# Side-chain changes in a minibinder against LexA

The target is the LexA repressor from Thermotoga sp.

Target sequence: MKDLTERQRKVLLFIEEFIEKNGYPPSVREIARRFRITPRGALLHLIALEKKGYIERKNGKPRALRVSKSIRNKIPLIGEIRAGEKREAIEYLEDYIEIPESFLSSGYDHFLLKVKGESMIEEHICDGDLVLVRRQDWAQNGDIVAAMVDGEVTLKKFYQRGDTVELRPANREMSSMFFKAEKVKILGKVVGVFRKL

Starting binder sequence: NLLPGEERFVFSARVGTVIFSLYFRQRRNPAGEDEVVVERAFFRRINSDPRLEVPVDVDSLEGIAVLVRQLEREAAELSQ

All structures and outcomes here are computed predictions, untested by experiment.

## 1. R14K/L61P

How does R14K/L61P compare with the starting binder, the first baseline?

It ranks about the same, so the baseline stays. Lys14, on the binder's first strand, gains a salt bridge with target Glu123, while proline at helix position 61 gives up leucine's contact with target Pro100. The gain and loss may offset each other.

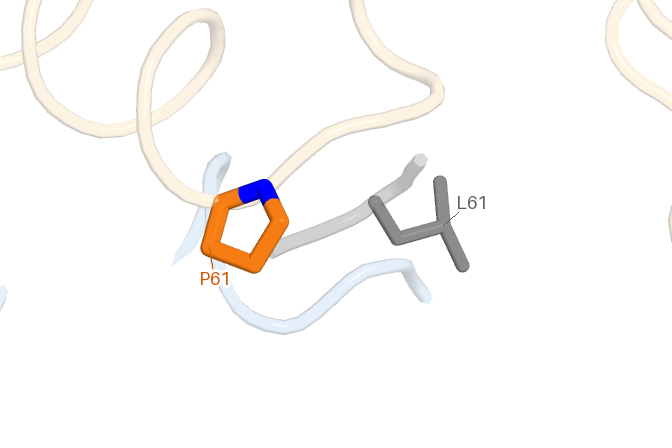
L61P, with the old binder laid onto the new pose, the old side chain gray and the new orange; target residues, blue in close-ups, are too distant to appear. Only one of the repeated predictions is pictured each time, with dashes for its possible hydrogen bonds; only those that persist from model to model count as bonds in the text.

## 2. S12Y/L61V

What does S12Y/L61V do?

Predicted affinity is essentially unchanged, and neither change is kept. Binder Tyr12 retains serine's backbone hydrogen bond with target Val193, rests against that residue and hydrogen-bonds to target Arg195. Binder Val61 meets target Phe103 instead of Pro100. The added contacts bring no evident benefit.

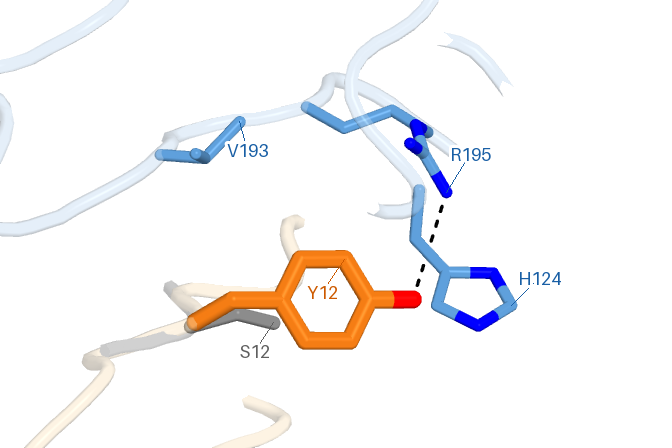
S12Y beside target His124, Val193 and Arg195.

## 3. F9L/D59T/I64L

Where does F9L/D59T/I64L rank?

It comes out level with the baseline and is set aside. On the first strand, the smaller Leu9 only grazes target Lys196, where phenylalanine packed. In the helix, Leu64 makes fuller contact with target Phe103, perhaps compensating. Loop position 59 has no lasting target contact with either residue.

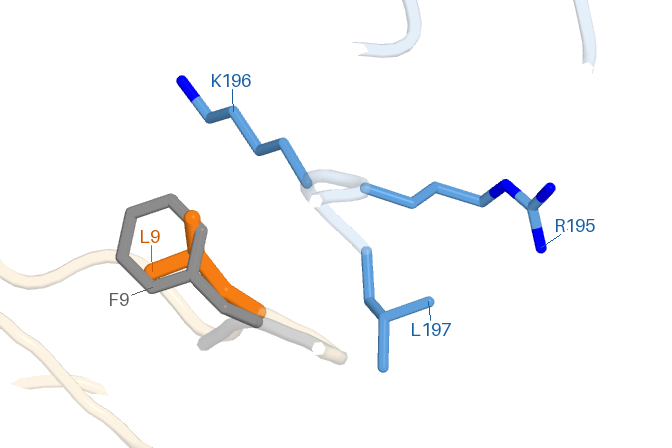
F9L beside target Arg195, Lys196 and Leu197.

## 4. F9L/D34L/I64L

How does F9L/D34L/I64L fare?

Predicted affinity increases, and this variant becomes the baseline. Asp34, on the binder's third strand, held a negative charge near target Glu98; leucine keeps the contact without the charge. Binder Leu9 again only skims the target, and Leu64 has no steady contact here. Since F9L/I64L brought no gain alongside D59T, relief of charge repulsion by D34L is the likeliest explanation.

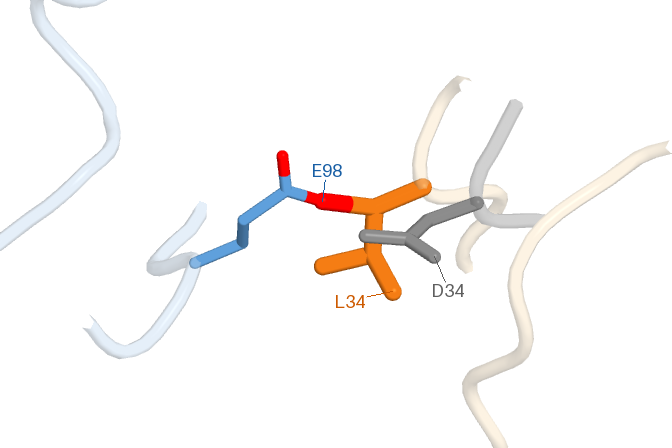
D34L beside target Glu98.

## 5. V10Q/A13R/N47G

What follows from V10Q/A13R/N47G?

The modelled interaction is about as strong as before, so the baseline stands. Binder Gln10 keeps the backbone hydrogen bond with target Arg195, but its packing shifts from that residue to Leu197. Binder Arg13 hydrogen-bonds to the backbone of target Val191, which alanine hardly reached. Loop position 47 has no stable contact either way. The contacts do not explain the lack of gain.

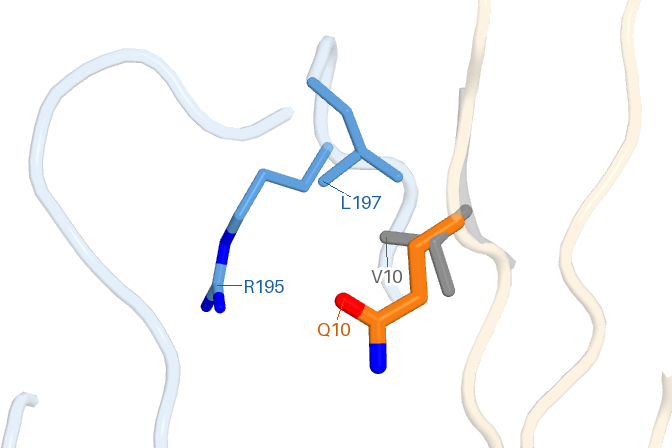
V10Q with target Arg195 and Leu197.

## 6. R8Y/F11Y/L61P

What is the effect of R8Y/F11Y/L61P?

This variant probably ranks lower and is dropped. Its placement on the target is uncertain, so its contacts cannot be read. In the baseline, binder Arg8 lies against target Leu197, Leu61 against target Pro100 and Phe103, and Phe11 among target Phe103, Gly192 and Phe194. A tyrosine hydroxyl might suit that last, nonpolar site poorly, but no single change can be blamed.

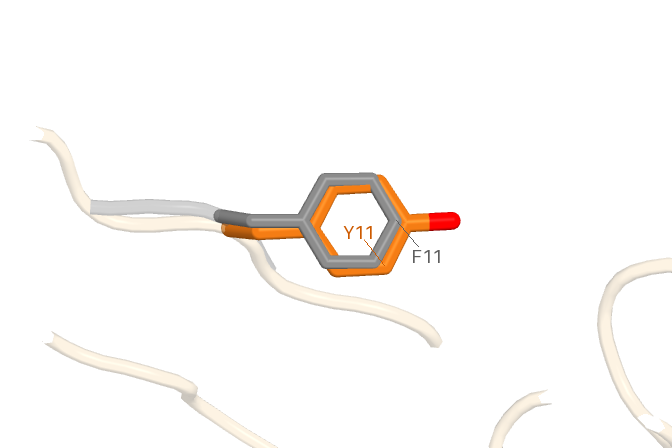
F11Y, with the old binder laid onto the new pose and no target residue near enough to draw.

## 7. F24Y/N47G

How does F24Y/N47G compare?

It ranks slightly higher, and both changes carry forward. On the second strand, Tyr24 keeps phenylalanine's contact with target Phe103 and trades Phe194 for Pro100. Binder Leu61 also gains a backbone hydrogen bond to target Ser102. Gly47 makes no steady contact, so the shifted ring is a plausible cause, though glycine could act through the loop's shape.

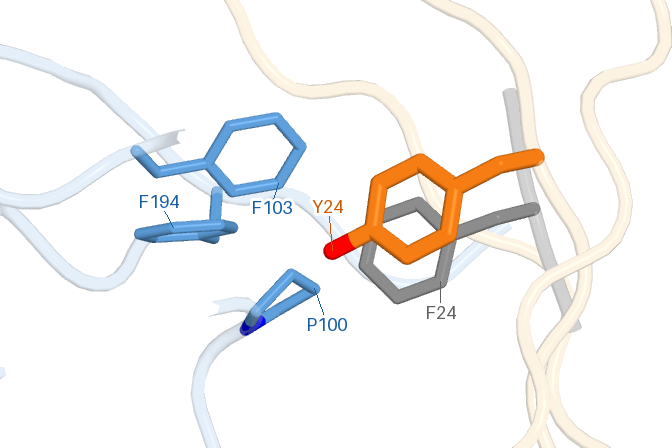
F24Y among target Pro100, Phe103 and Phe194.

## 8. V10Q/A13R/Y23R

What happens with V10Q/A13R/Y23R?

The variant is predicted to bind more tightly and becomes the baseline. Binder Gln10 and Arg23 both lie against target Leu197, as Tyr23 did. Binder Arg13 hydrogen-bonds to the target backbone at Phe103 and Val191, which alanine's side chain cannot do, and neighbouring Arg14 gains a salt bridge with target Glu123. V10Q/A13R gave no gain in variant 5, so the benefit may depend on Arg23 or on the Tyr24 now present.

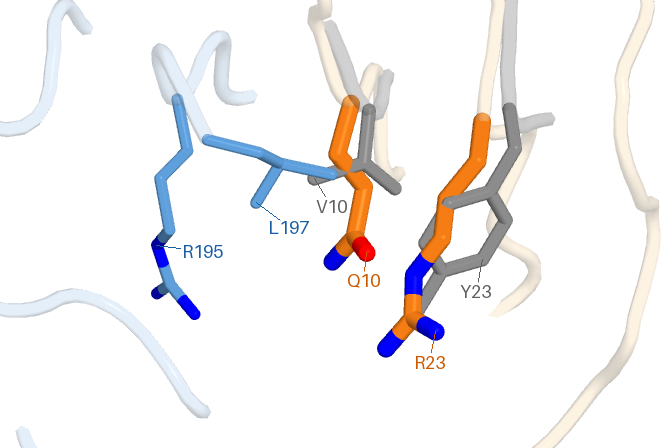
V10Q/Y23R with target Arg195 and Leu197.

## 9. Y24F/I46K/A65Y

Where does Y24F/I46K/A65Y stand?

Predicted affinity decreases, and the baseline is retained. Binder Phe24 regains target Phe194, loop residue Lys46 forms a salt bridge with target Glu123, and Tyr65 touches target Ser102 as alanine did. However, binder Arg13 loses its hydrogen bonds to the target backbone, and Arg28 comes near the like charge of target Lys74. These indirect costs may outweigh the gains.

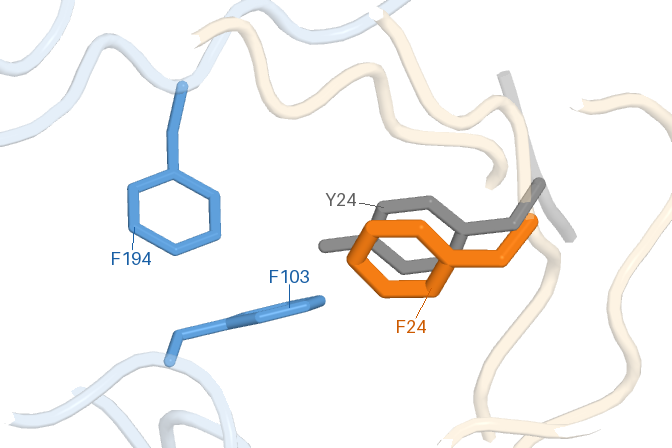
Y24F beside target Phe103 and Phe194.

## 10. L9F/I46V/A65S

What does L9F/I46V/A65S do to the ranking?

It hardly moves, and the changes are not kept. Binder Phe9 lies against target Lys196, as Leu9 does in this baseline, suggesting that either hydrophobic side chain serves. Val46, like isoleucine, only brushes target Glu122 and Glu123, while Ser65 has less contact with target Ser102 than alanine had.

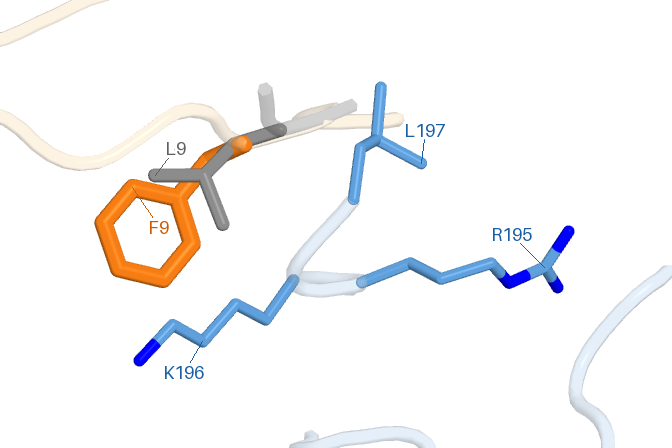
L9F with target Arg195, Lys196 and Leu197.

## 11. R8W/Q10W

How does the binder respond to R8W/Q10W?

The modelled interaction gets weaker, so the baseline stays. Both first-strand positions keep their backbone hydrogen bonds. Trp10 spreads over target Val193, Arg195 and Leu197, but Trp8 loses arginine's packing against Leu197, and binder Leu61 loses target Pro100. The bulky rings may shift the binder's overall fit.

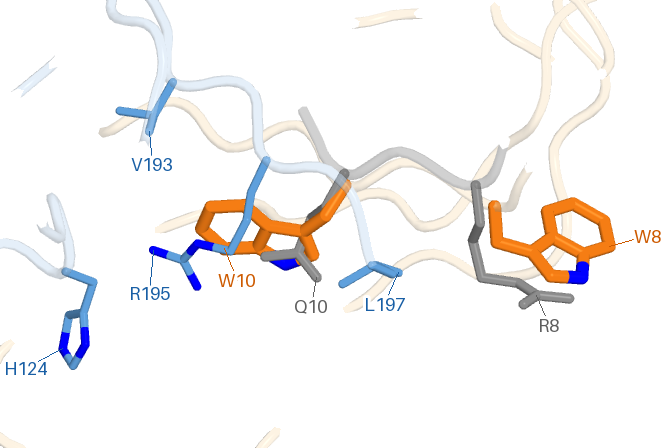
R8W/Q10W with target His124, Val193, Arg195 and Leu197.

## 12. P50R/L61P

What comes of P50R/L61P?

This variant ranks far higher and becomes the baseline. The changed residues' own contacts do not explain it: loop residue Arg50 has no steady partner, where proline grazed target His124, and Pro61 gives up target Pro100 and Phe103 and just brushes Ser102. Elsewhere, binder Tyr24 and Leu64 gain contact with target Pro100, and Gln26 hydrogen-bonds to the backbone of target Glu98. Proline may reseat the helix, but variants 1 and 6 contain it without improving, so any benefit seems to depend on context.

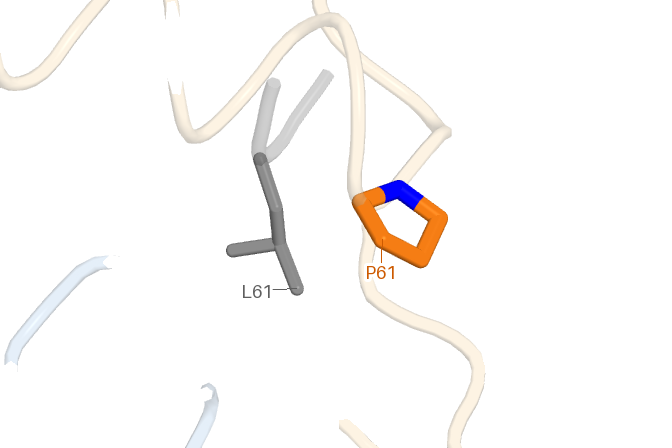
L61P, with the old binder overlaid on the new pose and no target residue close enough to show.

## 13. R13F/L64T

How does R13F/L64T fare?

It is predicted to bind far more weakly and is discarded. Binder Phe13 cannot make arginine's side-chain hydrogen bonds to the backbone of target Phe103 and Val191. The smaller, polar Thr64 loses leucine's packing against target Pro100, Ser102 and Phe103. Either loss could matter, and this variant does not separate them.

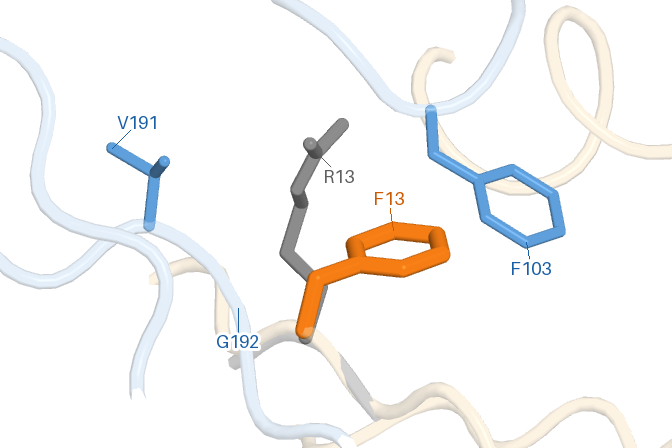
R13F with target Phe103, Val191 and Gly192.

## 14. R8Y/R13F/I19K

What is the result of R8Y/R13F/I19K?

Predicted affinity holds roughly steady, and the baseline remains. Binder Tyr8 keeps arginine's contacts with target Leu197, and Phe13 again lacks the hydrogen bonds of Arg13. On the second strand, Lys19 trades isoleucine's contact with target His124 for a hydrogen bond to the backbone of Glu123. Tolerance of R13F here points to L64T as the main cost in variant 13, unless the accompanying changes compensate.

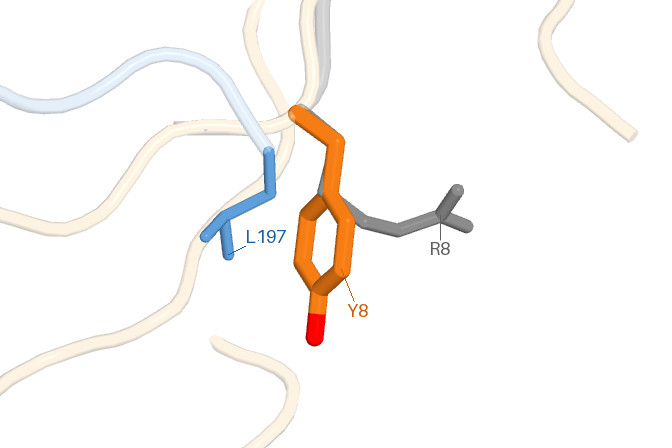
R8Y beside target Leu197.

## What this target wants from a binder

The best design is variant 12, which ranks far above the start and carries F9L/V10Q/A13R/Y23R/F24Y/D34L/N47G/P50R/L61P/I64L.

Its sequence: NLLPGEERLQFSRRVGTVIFSLRYRQRRNPAGELEVVVERAFFRRIGSDRRLEVPVDVDSPEGLAVLVRQLEREAAELSQ

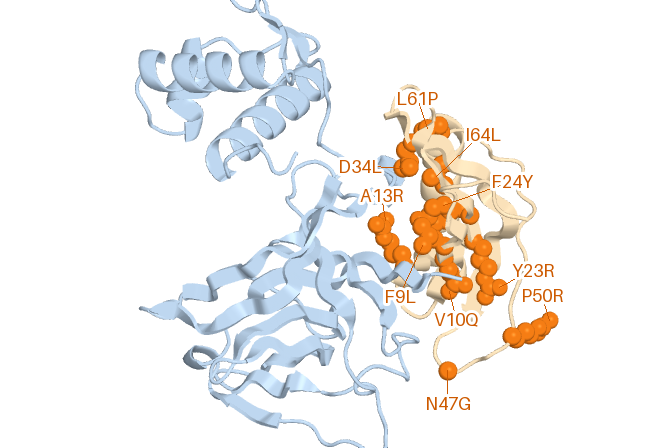
The final complex, with the target pale blue, the binder pale orange and side chains that differ from the start as orange spheres.

The predictions favor a first strand whose backbone at positions 8, 10 and 12 pairs with target Leu197, Arg195 and Val193. Binder Phe11 sits against target Phe103 and Phe194, and position 9 accepts leucine or phenylalanine. Long polar side chains fit alongside: Gln10 and Arg23 against target Leu197, Arg14 at target Glu123, and Arg13 at the target backbone, though Arg13 appears replaceable in some settings.

They also favor nonpolar cover for target Pro100 and Phe103, supplied by the ring of binder Tyr24 and, apparently crucially, Leu64, with Leu22 and Val68 adding to the Phe103 contact. Binder position 34 does better in these models as uncharged leucine beside target Glu98. Binder Arg50 and Pro61 are supported only as a pair.

The predictions argue against an acid at binder position 34, a small polar residue at 64, paired tryptophans at 8 and 10 and, less certainly, tyrosine at 11. An extra salt bridge or hydrogen bond does not reliably raise predicted affinity, especially when contacts elsewhere are lost.